# Fitting a minibinder to a mixed nonpolar and acidic surface

A site that mixes nonpolar side chains with carboxylates poses a chemical problem: covering the first is favorable, but stripping water from the second is costly. The DUF6898 domain-containing protein from Alphaproteobacteria presented such a site to an 85-residue minibinder. No experiments were involved, and all structures and binding effects were predicted by computation.

The target sequence, possibly one domain of the protein: MKEVILEFIVHGSYVKVSAVDPVSGTEVSIVGDRKAEQSYLESVATKKLAMVLKKNAQVRGHGFSSDSC

The starting binder: DVDLSRRELTIVIEARRPDDEASARFLERMGRVYGRLMGPRLRVDFTSGPPPRVEFTARNGPEGRELLAVLRRIARRRGWRLEVR

A model of the two together, with the target as the first chain:
């Protein structure tokens, strides 16, 4: 996973950070403190996305019952 | 709907709100990311608006149609307008 599209949306004292995989369109989000380091929030969101993508690849490799859409 | 006789697809994505800086940054970054991933196979034209908008032009083939499918998912999740020309 080399490229990630990030979105930061501030909600009062919190920020929602979304990470999107441009290849699959898979998206995850985290919520962090608005005052936290942006690079840290980026890393957390990106790591979460990587874990989800890895899990998705394993499920598709094993199952006929996984979503076929 | 996509015209199968056309050589190129142009995909236009427009954010929902005219003065949405977060959407503008996202669309600009999206354009840069896909431009880097596809290189000369993709033309990208971003405008900050109002409303923020990006146009992607690619060949009307398997790669271009895959990009369209992914962009539809991204736009739908955000309520953004997506048009194919």
């Amino acid at each position: 996973m080399k490229e990630v599209i990030l979105e930061f949306i501030v909600h009062g004292s919190y920020v929602k950070v979304s990470a999107v995989d441009p290849v699959s369109g898979t998206e995850v989000s985290i919520v962090g403190d608005r005052k936290a380091e942006q690079s840290y929030l980026e890393s957390v969101a990106t790591k979460k996305l990587a874990m989800v993508l890895k899990k998705n690849a394993q499920v598709r490799g094993h199952g006929f019952s996984s979503d076929s859409c | 709907d996509v015209d199968l006789s056309r050589r190129e697809l142009t995909i236009v994505i427009e954010a929902r709100r005219p003065d949405d800086e977060a959407s503008a940054r996202f669309l600009e970054r999206m354009g840069r990311v896909y431009g880097r991933l596809m290189g000369p196979r993709l033309r990208v034209d971003f405008t900050s608006g109002p409303p923020p908008r990006v146009e992607f032009t690619a060949r009307n083939g398997p790669e271009g149609r895959e990009l369209l499918a992914v962009l539809r998912r991204i736009a739908r999740r955000r309520g953004w307008r997506l048009e194919v020309r």

The target's strands displayed Ile5, Val20, Glu7 and Glu27, and its loops supplied Glu3, Pro22 and Ser24. In the starting model, the binder's first helix engaged this surface through Phe26, Arg29, Met30, Val33, Tyr34, Arg36 and Leu37, and its second through Val70, Arg73, Ile74, Arg77 and Arg78. Every change was made in the binder, and each variant was compared with the parent sequence, meaning the best design up to that point.

## Variant 1

With phenylalanine 26 changed to glycine and arginine 36 to histidine, the binder's predicted hold on the target loosened greatly. Phe26 had rested against target Ile5, Glu7 and Val20, while Arg36 had formed a salt bridge with Glu3. No reliable pose emerged. Glycine has no side chain and histidine is mostly neutral, so lost packing, lost charge or both could have been responsible. The parent sequence was kept.

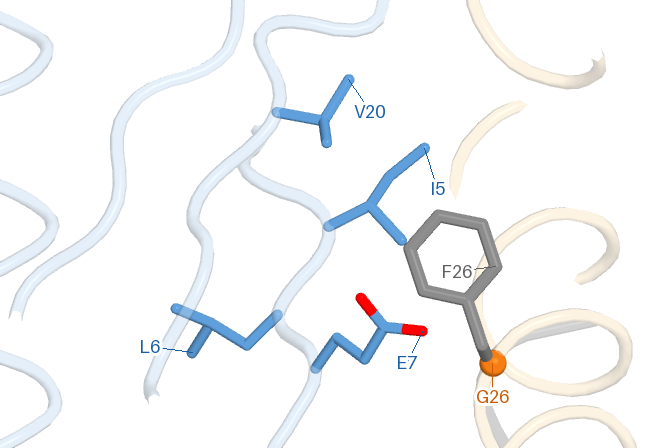
Phenylalanine 26 to glycine, overlaid on the earlier pose near target Ile5, Glu7 and Val20, with the old side chain gray, the new residue orange and target residues blue. Each close-up shows one of several predicted models, with close polar atoms joined by dashes; the text goes by what most predictions agree on, which may be fewer bonds.

## Variant 2

The valine 70 to aspartate variant was set against the parent sequence, and its predicted binding was far inferior. Val70 had packed against target Ser24, whereas the variant could not be placed with confidence and was discarded. Aspartate probably paid a price for shedding water, and its charge may also have been repelled by the acidic site.

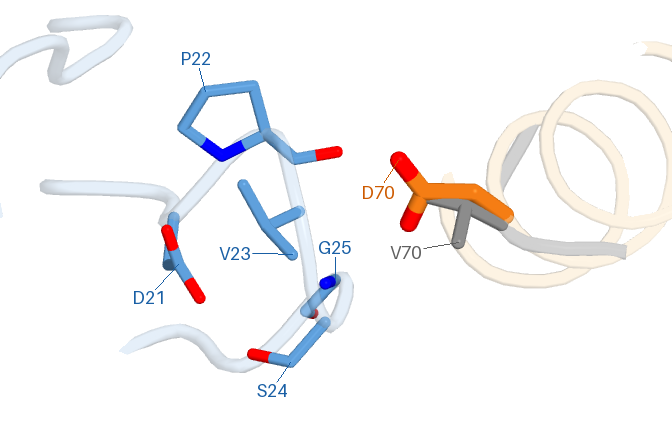
Valine 70 to aspartate, overlaid on the earlier pose beside target residues Asp21 to Gly25.

## Variant 3

For the variant combining phenylalanine 26 to valine, valine 33 to histidine and valine 70 to glutamine, computed affinity declined steeply. The binder adopted a different pose. Position 26 left target Ile5, Glu7 and Val20 for Pro22, and position 70 moved from Ser24 to Glu3. His33 kept contact with Ile5 and hydrogen-bonded to the Leu6 backbone. These contacts apparently could not replace the original nonpolar fit, and none of the changes was retained.

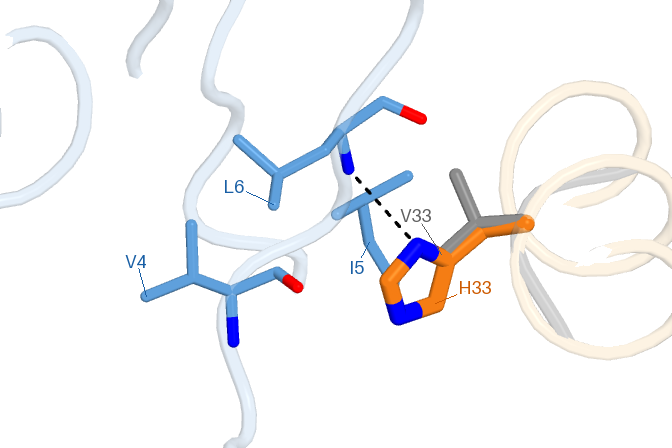
Valine 33 to histidine near target Val4, Ile5 and Leu6, with the old binder overlaid on the new pose.

## Variant 4

With valine 33 changed to alanine and alanine 58 to leucine, the modelled hold tightened. Ala33 still met target Glu3 and Ile5 but no longer Pro22, and binder Arg36 gained packing against Glu3. Position 58, on the third strand, made no persistent target contact in either form. The smaller alanine may have let the helix settle, or leucine may have supported the binder's fold. Both changes entered the parent sequence.

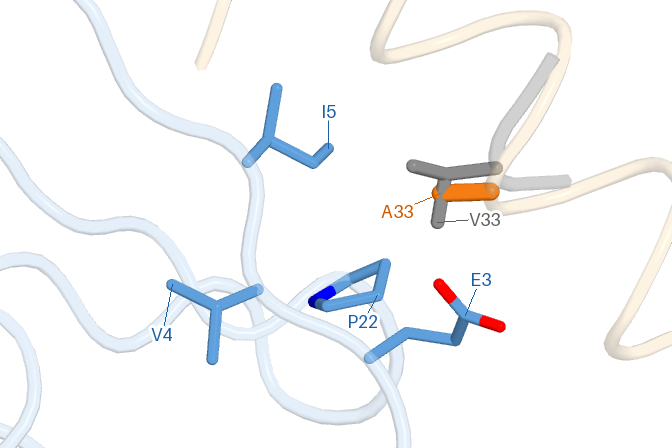
Valine 33 to alanine beside target Glu3, Ile5 and Pro22.

## Variant 5

The arginine 25 to glutamine variant was compared with its parent, and its predicted binding was superior. Arg25, on the first helix, had only grazed target Gln38, and Gln25 made no lasting contact. The interface therefore offered no clear explanation. The change was carried forward.

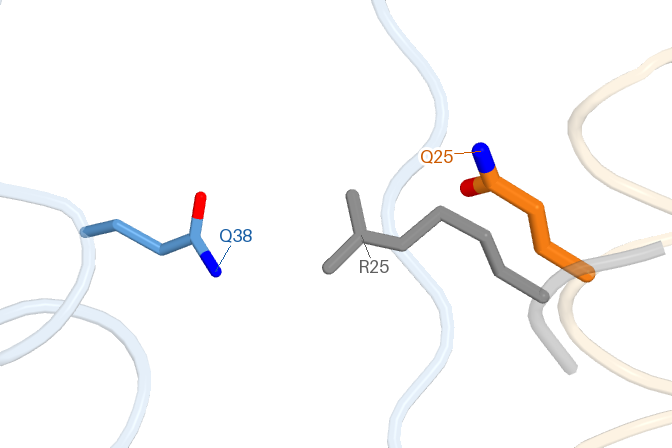
Arginine 25 to glutamine, shown with target Gln38.

## Variant 6

For methionine 30 to phenylalanine, tyrosine 34 to phenylalanine and arginine 78 to lysine together, predicted affinity fell sharply. In the parent, Met30 had covered target Ile5, Tyr34 had packed against Pro22 and hydrogen-bonded to its backbone, and Arg78 had bridged Glu7 and Glu27. The variant gave no dependable pose and was dropped. Although the changes looked conservative, they introduced a rigid ring, removed a hydroxyl and replaced a broad guanidinium with a compact amine, any of which might have mattered.

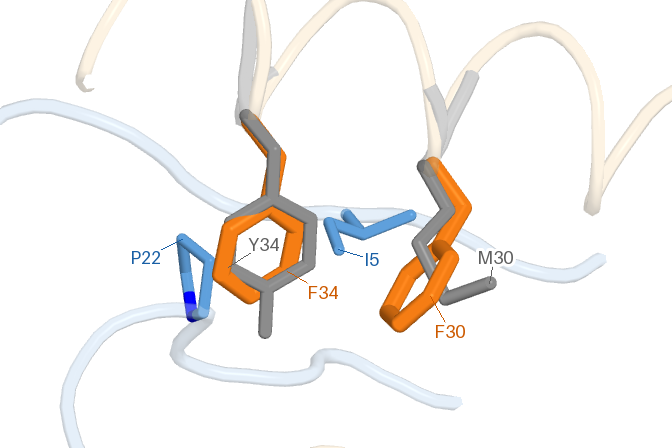
Tyrosine 34 and methionine 30, each changed to phenylalanine, overlaid on the earlier pose near target Ile5 and Pro22.

## Variant 7

With phenylalanine 26 changed to valine and arginine 77 to tyrosine, the expected hold weakened greatly. No trustworthy complex was obtained, and the parent stood. Valine was probably too short to span target Ile5, Glu7 and Val20 as the ring had, while neutral tyrosine could not reproduce the salt bridge from Arg77 to target Glu27.

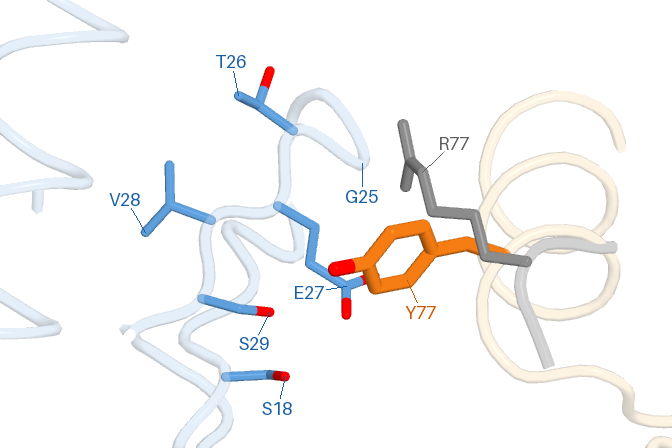
Arginine 77 to tyrosine, overlaid on the earlier pose near target Ser18, Gly25 and Glu27.

## Variant 8

A variant carrying leucine 37 to isoleucine, arginine 77 to methionine and arginine 78 to threonine proved far inferior to the parent in computed binding. Leu37 had lain against target Glu3 and Pro22, and the two arginines had supplied the salt bridges to Glu7 and Glu27. The new pose was uncertain. Loss of both charges was a plausible cause, although the altered branching at position 37 could have contributed. The changes were rejected.

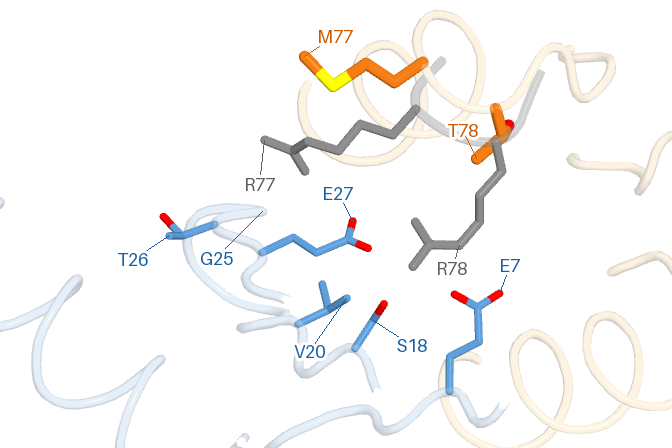
Arginine 77 to methionine and arginine 78 to threonine, overlaid on the earlier pose near target Glu7, Val20 and Glu27.

## Variant 9

For arginine 36 to lysine with arginine 78 to phenylalanine, predicted affinity declined severely. The binder had no well-defined placement, and the parent was retained. Lysine preserved the charge that had paired with target Glu3, so suspicion fell more on the phenyl ring, which offered no countercharge to Glu7 and Glu27. The two effects were not separated, however.

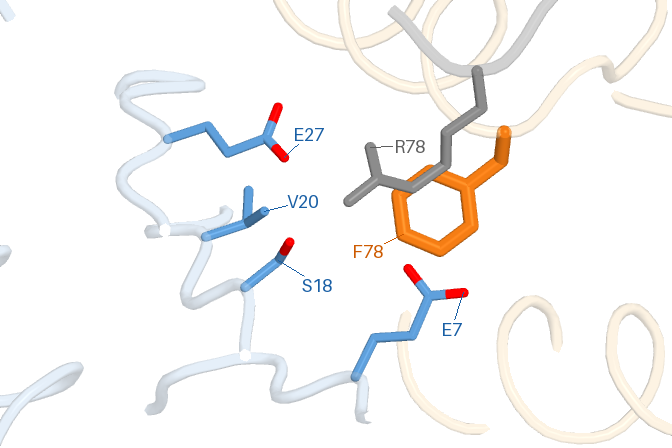
Arginine 78 to phenylalanine among target Glu7, Ser18, Val20 and Glu27.

## Variant 10

With alanine 22 changed to valine, the modelled hold loosened. Ala22 had brushed target Phe8, and valine extended this faint contact to Glu7 and Ile9 without packing firmly. Because valine branches close to the backbone, it suits a helix less well than alanine, which may explain the loss. Alanine was kept.

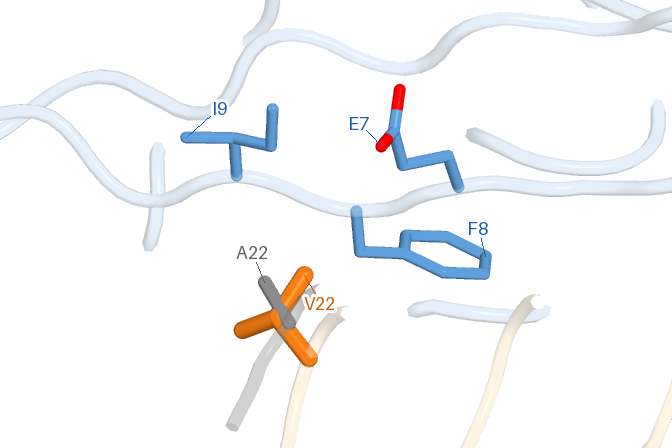
Alanine 22 to valine beside target Glu7, Phe8 and Ile9.

## Variant 11

When tyrosine 34 to histidine and arginine 73 to lysine were tested against the parent, predicted binding was far inferior. His34 kept the hydrogen bond to the target Pro22 backbone but lost the packing against that residue. Lys73 bonded to the backbone of target Ser24, which Arg73 had only skimmed in this parent, and binder Ala33 and Ile74 gained contacts with Pro22 and Gly25, respectively. The tyrosine ring's packing may have been worth more than these additions. Neither change was adopted.

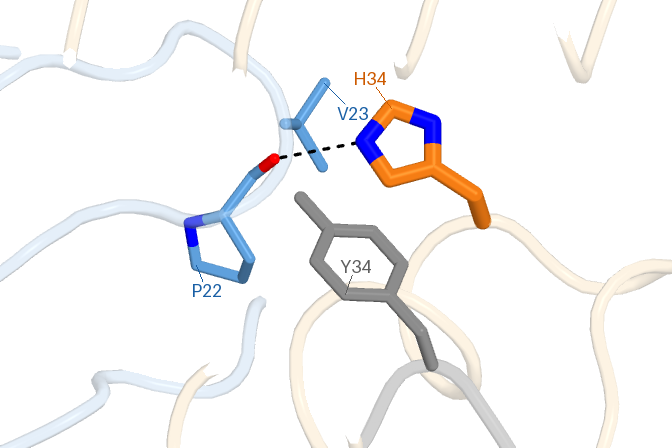
Tyrosine 34 to histidine near target Pro22 and Val23, with the old binder overlaid on the new pose.

## Variant 12

For methionine 30 to isoleucine with arginine 36 to tyrosine, computed affinity declined. Ile30 still covered target Ile5, and Tyr36 lay against Glu3 without the salt bridge. Elsewhere, binder Phe26 lost target Val20, Leu37 exchanged Glu3 for Val23, and Val70 exchanged Ser24 for Gly25. Either the missing charge or this redistributed packing could have accounted for the result, and the parent remained in place.

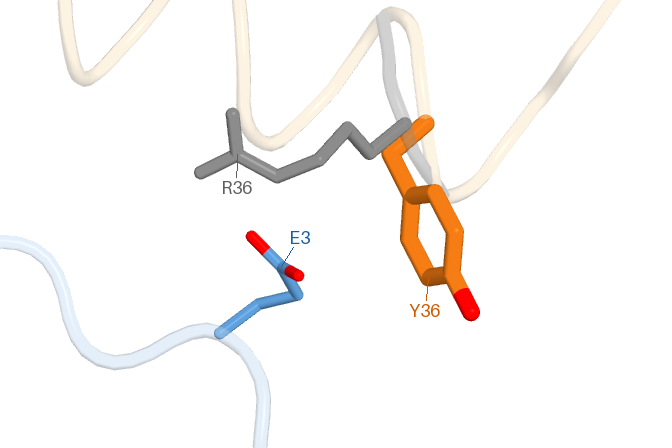
Arginine 36 to tyrosine beside target Glu3.

## Variant 13

With phenylalanine 26 changed to asparagine and arginine 36 to histidine, the predicted hold became much weaker. The variant lacked a credible pose and was set aside. A small polar amide was probably a poor cover for target Ile5 and Val20, but, as in variant 1, the accompanying histidine also put the Glu3 salt bridge at risk.

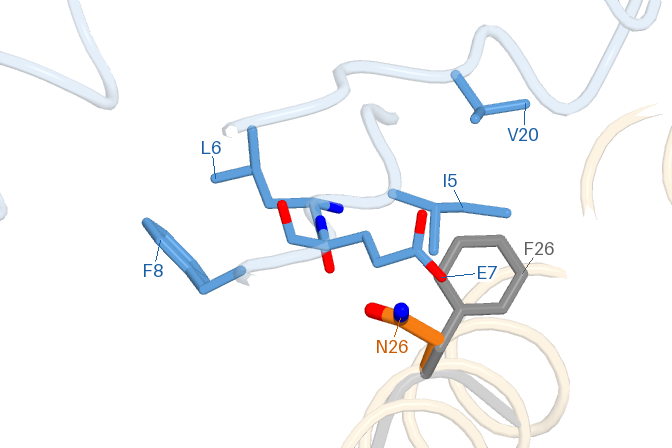
Phenylalanine 26 to asparagine, overlaid on the earlier pose near target Ile5, Glu7 and Val20.

## Variant 14

The variant combining serine 23 to alanine, glycine 64 to alanine and tryptophan 80 to tyrosine was set against the parent, and its computed binding was superior. None of the old residues had held a steady target contact, and of the new ones only Tyr80, in a loop, lightly touched Glu7. Binder Arg78 gained packing against Glu7, while Arg29 lost a hydrogen bond to the target Leu6 backbone. The alanines may have stabilized their two helices, or tyrosine may have helped position Arg78. All three changes were carried forward.

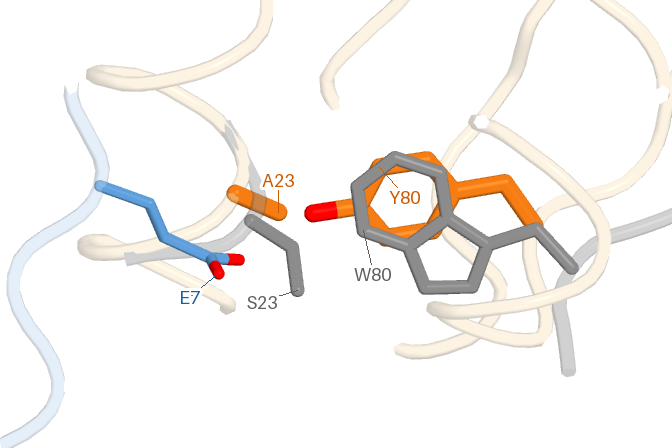
Tryptophan 80 to tyrosine and serine 23 to alanine, shown with target Glu7.

## Variant 15

For arginine 29 to histidine, isoleucine 74 to phenylalanine and arginine 77 to asparagine, expected affinity dropped steeply. Position 29 moved from target Phe8 to Ile5 and the Leu6 backbone, and Phe74 reached Gly25 as well as Val20. Asn77, however, scarcely reached Glu27, the former salt-bridge partner. Binder Phe26 also lost Val20, and Val70 slid from Ser24 to Gly25. The lost ion pair and crowding by the new ring were both possible causes. The variant was discarded.

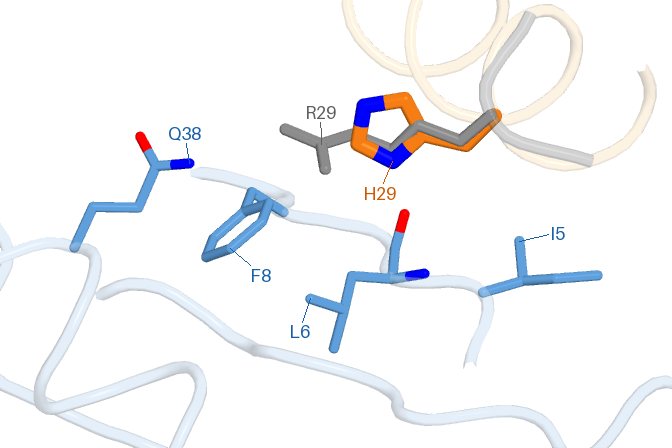
Arginine 29 to histidine near target Ile5, Leu6 and Phe8.

## Variant 16

With tyrosine 34 changed to isoleucine, leucine 42 to isoleucine and threonine 47 to serine, the modelled hold loosened greatly. Ile34 packed against target Pro22, but its side chain could not donate the hydrogen bond. Positions 42, in a loop, and 47, on the second strand, had no stable target contacts before or after. The missing bond was thus the visible suspect, though effects on the fold remained possible. The parent was kept.

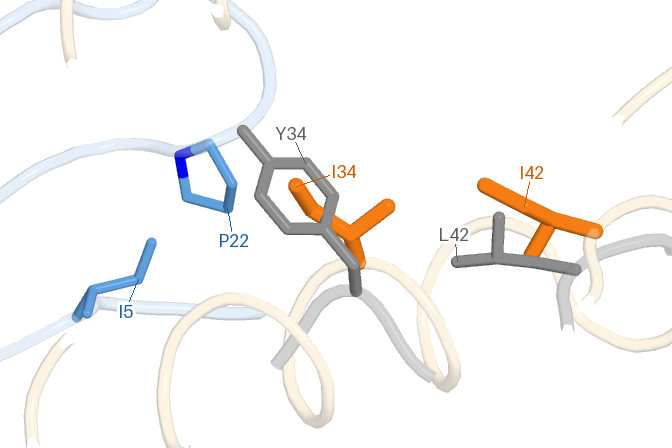
Tyrosine 34 and leucine 42, each changed to isoleucine, shown with target Ile5 and Pro22.

## Variant 17

The arginine 78 to serine variant was compared with the parent, and its predicted binding was far inferior. Arg78 had packed against target Glu7 and paired with both Glu7 and Glu27, and without it no reliable pose was found. This single change supported the inference from variants 6, 8 and 9 that the two carboxylates favored a long side chain ending in guanidinium. Arginine was retained.

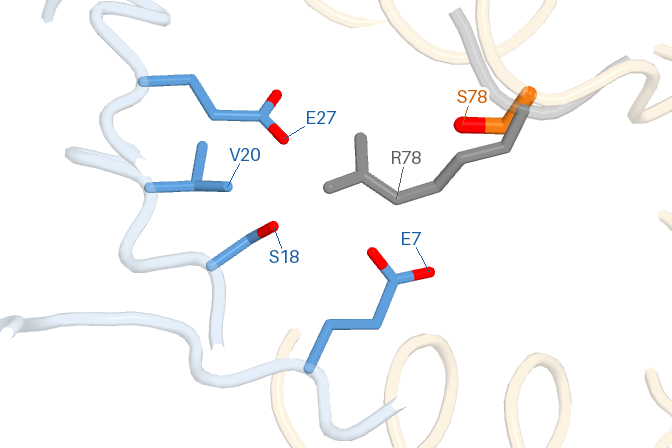
Arginine 78 to serine, overlaid on the earlier pose near target Glu7 and Glu27.

## The resulting design

Variant 14 was the best design overall, with a confidently modelled interface and far better predicted binding than the start. It had acquired Ala23, Gln25, Ala33, Leu58, Ala64 and Tyr80.

Its sequence: DVDLSRRELTIVIEARRPDDEAAAQFLERMGRAYGRLMGPRLRVDFTSGPPPRVEFTLRNGPEARELLAVLRRIARRRGYRLEVR

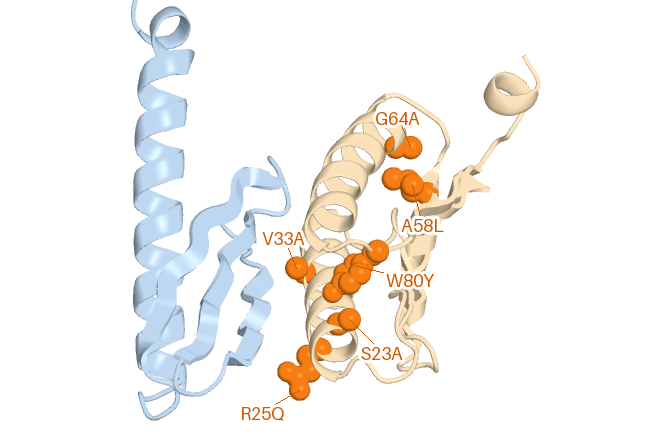
The final complex, with the target pale blue, the binder pale orange and side chains that differ from the start as orange spheres.

## What the target asked of a binder

The predictions favored nonpolar cover for target Ile5, Val20 and Pro22, provided by binder Phe26, Met30, Ala33, Leu37 and Ile74, together with valine rather than aspartate at position 70. At position 34 they favored tyrosine, which both packed against Pro22 and bonded to its backbone. Around this patch, binder arginines matched the target's acids: Arg36 with Glu3, Arg77 with Glu27, and Arg78 with Glu7 and Glu27. The evidence was most direct for Val70 and Arg78, each of which was changed alone.

Predicted losses accompanied shrinking Phe26, giving up either role of Tyr34, replacing the salt-bridging arginines, making position 70 polar or placing valine at position 22. The gains came from variants that left the main contacts intact and changed residues mostly at the margin of the interface or outside it.